Minibinder variants against a Haladaptatus haem-NO-binding protein

The target was a haem-NO-binding protein from Haladaptatus, or possibly one domain of it: MAQMATAGAEVKGDSLSSLVEGVSRLSDAYRKRVIDVLDSHGIPEPQPGEWYSLEGAINALDELVDVIGPRTVKTIGKEIPETVEWPPAIDNVEAALTALDDVYQMHHRGDVGYYEFEKTGETSGRMVCETPYPASMDQGIVEGIVKKFNNSGAFVQVEEDEAAAERTFEVSW

The starting design was a 71-residue minibinder: ETEEERRAEQDRVIKGALRRAARKGLTPTPASLKELREELRAALQVFEGVDEADFLRRARRLAEEVLREFQ

Predicted structure:
């Protein structure tokens, strides 16, 4: 559950559209569920270039976790990187994880939190997710980034560091 | 998208990069300019057609805002 104050903060419709399109890769039924939940929280069909209440979006996503469970929300999050417009210079796992916060800040305004990546080895690192979004979705997004950009075919591992003071995932690719 | 909106987007990314540096203990001041430039160049890569000199001048101005956030 997000503890960050999101009153007055906003999210760009492009990010919400990426979520809807991402879930569509899994199931038309889940797409409809996500659309319906967003609609019930004041976001009746996110449009690129438009700005929406972050509080509304987070309340919708929290409801989604309650209804379909965190494992399913993680699976949905895993599809989001496939539908995000990545800048052309971003073409590998490390670059994408490093740029995640920049992409996040492009599409959010106000007091919105952040992602922070720290490389720990040649193909490993830590991702701090200080966002109001559900933890399961953040984990899914990190997993999805690695899946999308992993050129080696190595097994992807993303594990939450339960001992960390802030939401943190250990990543290897 | 207006020019004003484009600059606001860039400013949010610049401030994000400065906050990231500050969280790592790198206070956004002239004394830390070299490492701030490295973080900012990485952030610049998410944009096309951005004048780097202008980006860096804006970063210097925005650093004061970020510094106030961290006290």
């Amino acid at each position: 559950m997000a503890q960050m104050a999101t009153a007055g903060a906003e999210v760009k419709g492009d990010s919400l559209s990426s979520l809807v399109e991402g879930v569509s890769r899994l199931s038309d039924a889940y797409r409809k569920r996500v659309i319906d939940v967003l609609d019930s929280h004041g976001i009746p069909e996110p449009q690129p270039g438009e700005w929406y209440s972050l509080e509304g979006a987070i309340n919708a996503l929290d409801e989604l976790v309650d209804v379909i469970g965190p494992r399913t929300v993680k699976t949905i999050g895993k599809e989001i990187p496939e539908t995000v417009e990545w800048p052309p210079a971003i073409d590998n796992v490390e670059a994408a994880l490093t740029a995640l916060d920049d992409v996040y800040q492009m599409h959010h305004r106000g007091d919105v939190g952040y992602y922070e990546f720290e490389k720990t080895g040649e193909t490993s690192g830590r991702m701090v997710c200080e966002t109001p979004y559900p933890a399961s979705m953040d984990q899914g997004i990190v997993e999805g980034i690695v899946k999308k950009f992993n050129n080696s075919g190595a097994f992807v591992q993303v594990e939450e560091d339960e001992a960390a003071a802030e939401r943190t995932f250990e990543v290897s690719w | 998208e207006t020019e004003e909106e484009r600059r606001a987007e860039q400013d949010r990314v610049i401030k994000g990069a400065l906050r990231r540096a500050a969280r790592k203990g790198l206070t956004p001041t002239p004394a830390s300019l070299k490492e701030l430039r490295e973080e900012l160049r990485a952030a610049l890569q998410v944009f096309e057609g951005v004048d780097e000199a202008d980006f860096l001048r804006r970063a210097r101005r925005l650093a004061e805002e970020v510094l106030r956030e961290f006290q």

The site centred on a helical stretch of the target bearing D101, D102, Q105 and M106. From the binder's first helix, R20 paired with the two aspartates, V13 and E9 lay against target M106, and R23 reached target Y114 and E116 on a strand. Binder R12 rested against target W51 and R109 and hydrogen-bonded to the nearby backbone. A binder loop carrying V46, F47 and E48 covered target P87, P88, D102 and M106. All structures and outcomes described here were computed, and none was measured in an experiment.

Each variant was compared with its parent, the best design up to that point. The first, A17V, enlarged an alanine in the binder's first helix that had no consistent contact with the target. It was predicted to impair binding severely, and the binder could no longer be placed reliably. The contacts did not explain this, although a β-branched valine may have suited the helix or its packing less well.

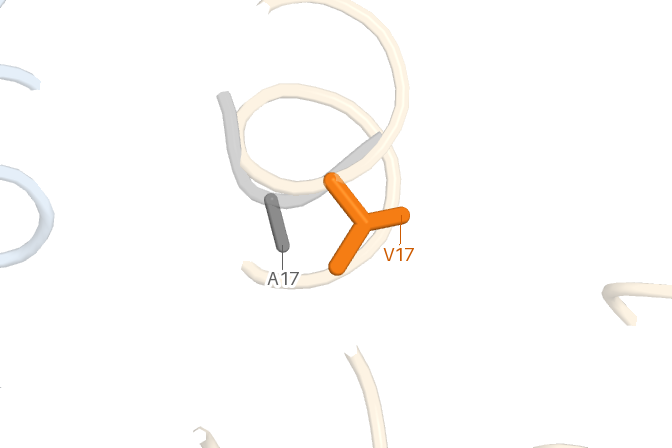
Binder mutation A17V, with the old side chain gray and the new one orange; target residues, blue in other close-ups, are too distant to appear. Dashes in these pictures mark polar contacts in a single prediction; the discussion ignores those that don't recur across predictions.

R20K shortened the first-helix side chain that formed salt bridges with target D101 and D102. The modelled interface deteriorated sharply, leaving no dependable binding arrangement. Since lysine kept the positive charge, the loss probably reflected arginine's reach and its broad guanidinium group, which can engage neighbouring carboxylates together.

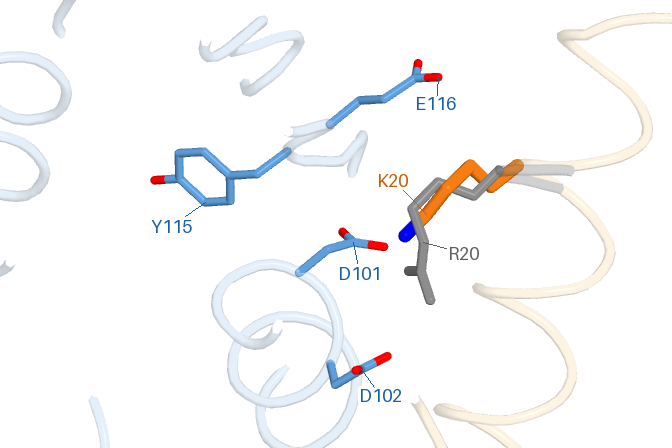
Binder R20K with target D101, D102, Y115 and E116.

In the binder's second helix, A43S added a hydroxyl to a residue that only grazed target D102. Predicted binding improved greatly, and this variant became the parent. The serine hydrogen-bonded to D102, suggesting that the carboxylate had room for a donor alongside binder R20.

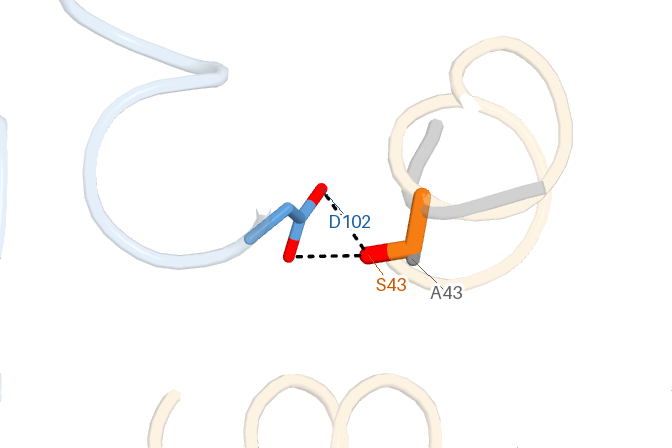
Binder A43S beside target D102.

Q45V replaced a binder loop glutamine that lightly brushed target A89. The mutation was predicted to impair binding and was not kept. Valine made the same marginal contact, so the interface offered no clear explanation.

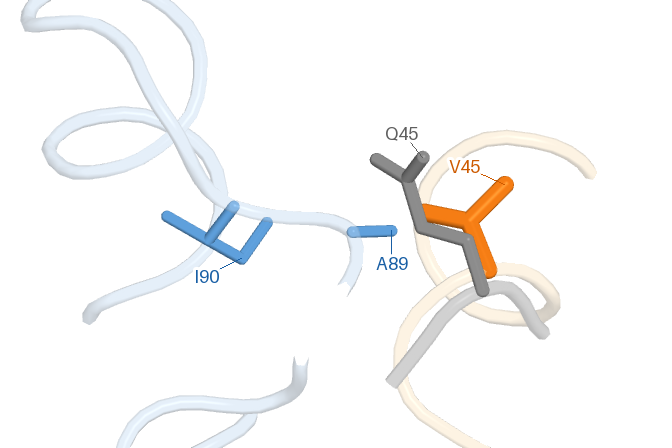
Binder Q45V with target A89 and I90.

V13H put a histidine in the first helix, where valine had nestled against target D102 and M106. The modelled interface deteriorated badly, and the binder's position became uncertain. A larger, more polar ring was probably a poor fit for a space occupied by a compact hydrophobic side chain.

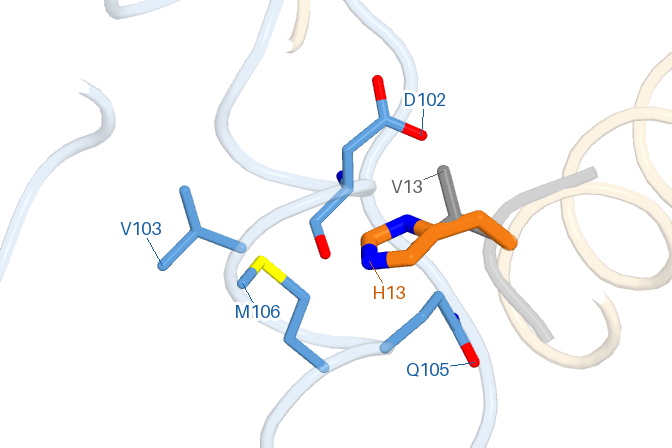
Binder V13H with target D102, V103, Q105 and M106.

S43R exchanged the second-helix serine, and its hydrogen bond to target D102, for a long, charged side chain. This was predicted to improve binding, and R43 was carried forward. The arginine formed a salt bridge with D102 and lay against target I90. The binder also shifted: its R20 gained contact with target E116 and its L44 with D102, while its V46 left target P87 and D102 and its F47 left M106. Charge pairing and added packing plausibly helped, though their effect could not be separated from that of the shift.

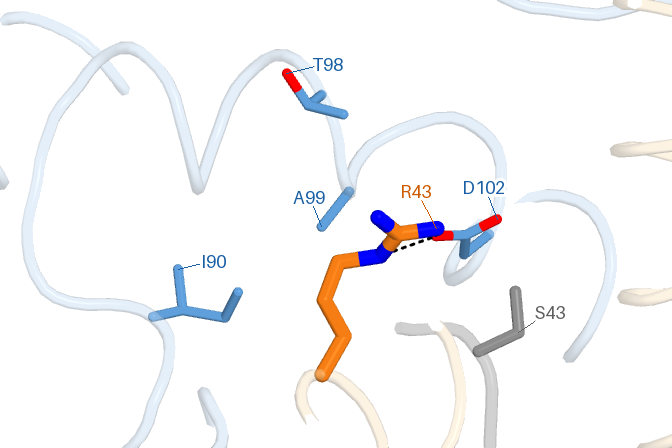
Binder S43R with target I90, T98, A99 and D102, the old binder superimposed on the new pose.

G16N added a side chain at a first-helix glycine that just skimmed target D101 and Q105. Binding was predicted to be strongly impaired, and no trustworthy complex emerged. The helix may have passed too close to the target there to accommodate asparagine.

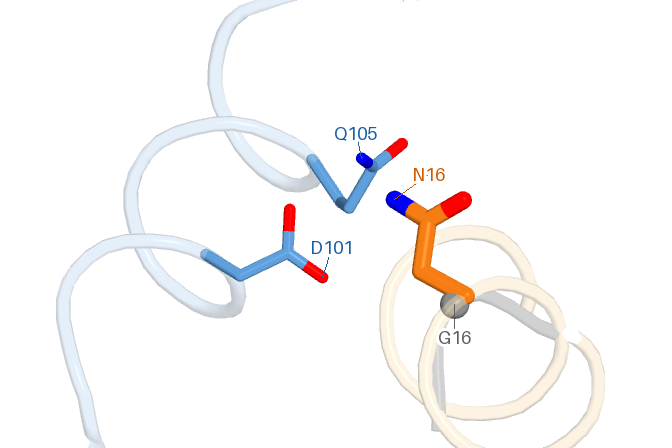
Binder G16N overlaid on the parent's pose, with target D101 and Q105.

R43K substituted lysine for the second-helix arginine that touched target I90 and paired with D102. The modelled interface deteriorated greatly, with no well-defined placement of the binder. Positive charge alone was apparently insufficient. Because neutral serine had also served here, hydrogen-bond geometry at D102 may have mattered more than charge itself.

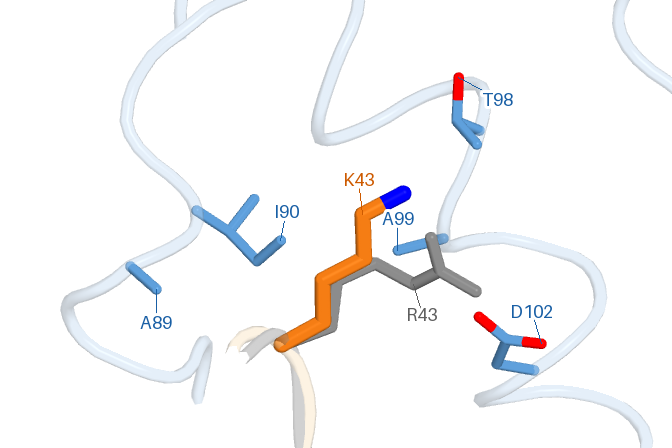
Binder R43K overlaid on the parent's pose, with target A89, I90, T98, A99 and D102.

P28K changed a binder loop proline that made no lasting contact with the target. The prediction was a large impairment of binding, without a reliable docked arrangement. No lost contact accounted for it, but proline restricts the backbone and may have helped the loop position the adjoining helices.

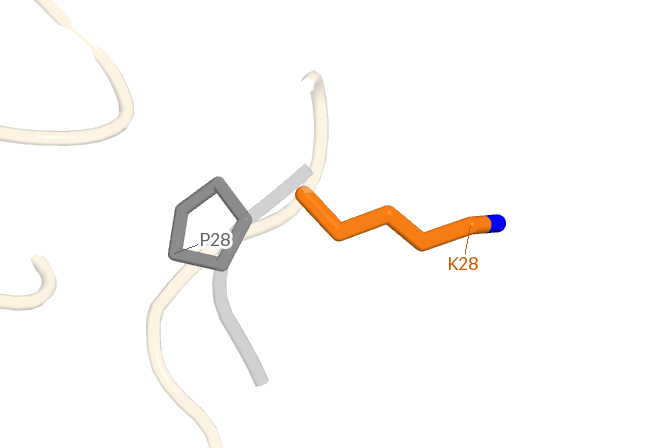
Binder P28K overlaid on the parent's pose, with no target residue near enough to draw.

E9H altered a first-helix glutamate that, in the current parent, formed a salt bridge with target K12 and leaned on M106. The modelled interface deteriorated severely, and the new contacts could not be assigned. Either the lost salt bridge or a poor fit of the ring could have been responsible, and this variant alone did not distinguish them.

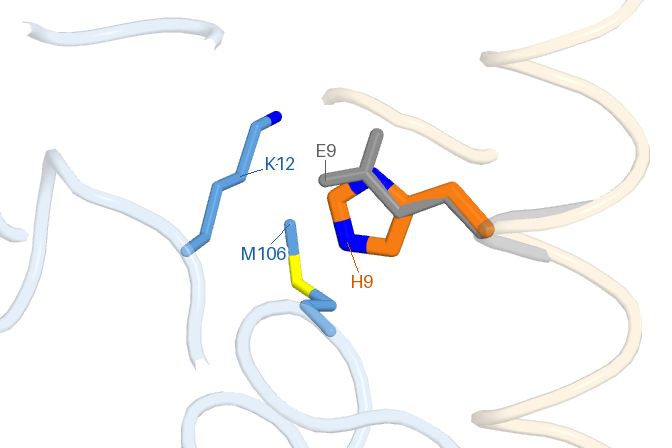
Binder E9H overlaid on the parent's pose, with target K12 and M106.

E9A trimmed the same glutamate to a methyl group, removing the atoms that reached toward target K12 and M106. It was predicted to improve binding and became the new parent. Alanine made no persistent target contact, so the salt bridge was dispensable in this background, and the trouble with histidine more likely lay in histidine itself. The contacts did not explain the gain, though alanine's strong preference for helices may have contributed.

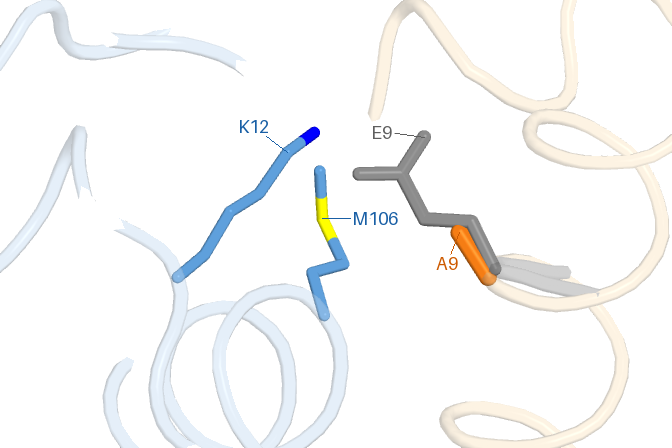
Binder E9A with target K12 and M106.

R23K replaced the first-helix arginine that rested on target Y114 and formed a salt bridge with E116. Predicted binding was heavily impaired. Lysine stayed against Y114 and hydrogen-bonded to it, but its salt bridge went to target E166 instead. Those contacts apparently did not make up for the pairing with E116 or for a flat guanidinium group beside the aromatic ring.

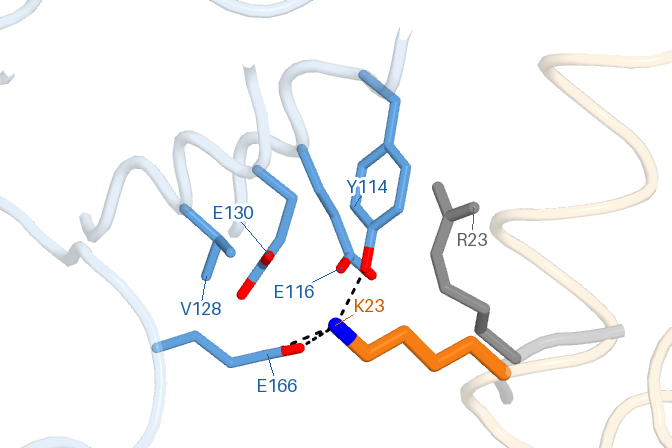
Binder R23K with target Y114, E116, V128, E130 and E166.

R43A restored the starting alanine in the second helix, where arginine now lay against target I90 and A99 and paired with D102. The modelled interface deteriorated steeply, and the binder had no settled position. Alanine could supply neither the hydrogen bond of serine nor the reach of arginine, which probably explained the loss. This variant differed from the starting design only by E9A, so the benefit of that mutation may have depended on a good anchor at position 43.

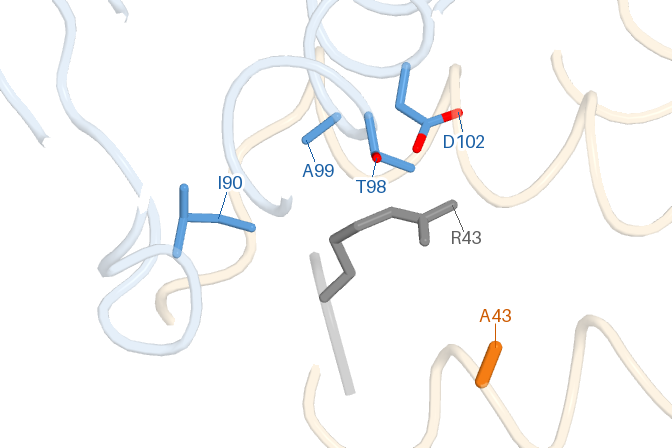
Binder R43A overlaid on the parent's pose, with target I90, T98, A99 and D102.

L40F introduced an aromatic ring at a second-helix leucine in glancing contact with target D102. It was predicted to impair binding by a wide margin. Phenylalanine touched D102 just as lightly, but contacts changed elsewhere: binder L44 moved from target M106 to P87, binder Q45 met target P88, and binder K24 formed a salt bridge with target E116. The ring may have disturbed the binder's own packing and drawn L44 away from a more useful contact.

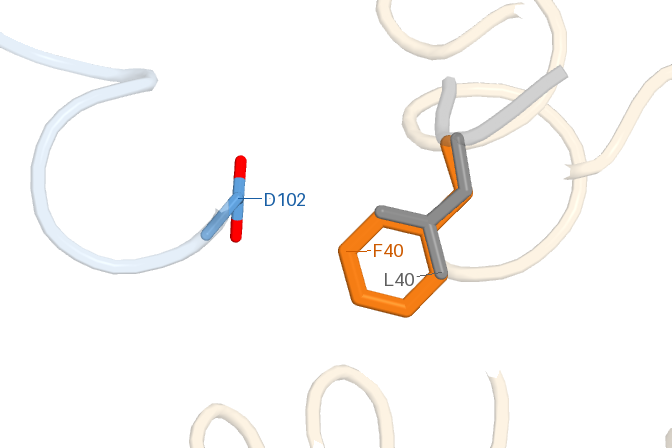
Binder L40F beside target D102.

A42Y placed tyrosine at a second-helix alanine that scarcely reached target A89. The modelled interface deteriorated drastically, yielding no credible bound arrangement. The bulky ring may have crowded the target surface that neighbouring binder R43 needed to approach.

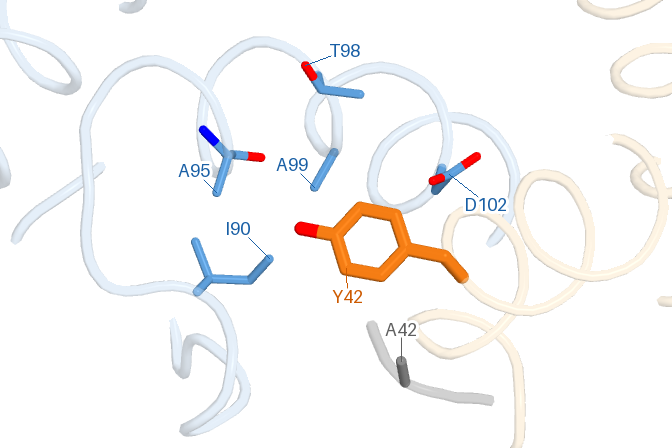
Binder A42Y overlaid on the parent's pose, with target I90, A95, T98, A99 and D102.

The best design carried E9A and A43R, the latter reached by way of serine. Its modelled interface was well defined, and its predicted binding was greatly improved over the start.

Its sequence was: ETEEERRAAQDRVIKGALRRAARKGLTPTPASLKELREELRARLQVFEGVDEADFLRRARRLAEEVLREFQ

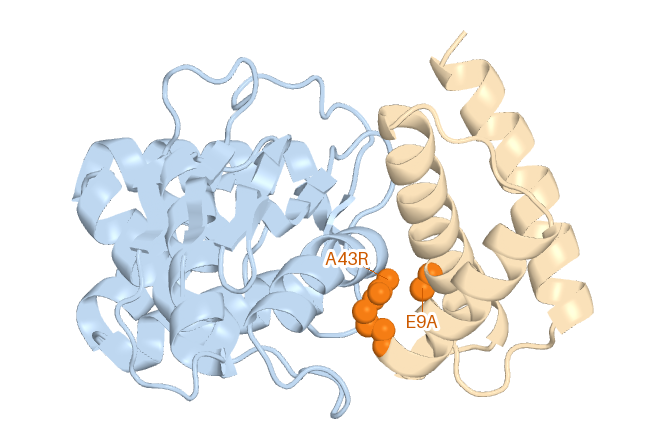
The whole final complex, with the target pale blue, the binder pale orange and the side chains changed by E9A and A43R as orange spheres.

Taken together, the predictions favored arginines facing the target's acidic residues: binder R20 at D101 and D102, R23 at E116 and against Y114, and R43 at D102 and against I90 and A99. Lysine was a poor substitute at each. At position 43, serine offered a lesser alternative to arginine but was much preferred to alanine. Around target M106, the favored design placed the aliphatic side chains of binder V13, L44 and V46. Binder R12 lay against target W51, Q105 and R109 and hydrogen-bonded to the backbone of Q105, M106 and H108. Positions 12, 44 and 46 were never varied, so their importance rested on modelled contacts alone.

At the margins of the interface, the predictions favored small binder residues, with alanine at 9 alongside R43, glycine at 16 and alanine at 42. They also favored retaining A17, P28, L40 and Q45, despite their having little or no target contact. The changes to avoid, on these predictions, were lysine in place of the anchoring arginines, histidine at 9 or 13, and added bulk where the binder's helices passed close to the target.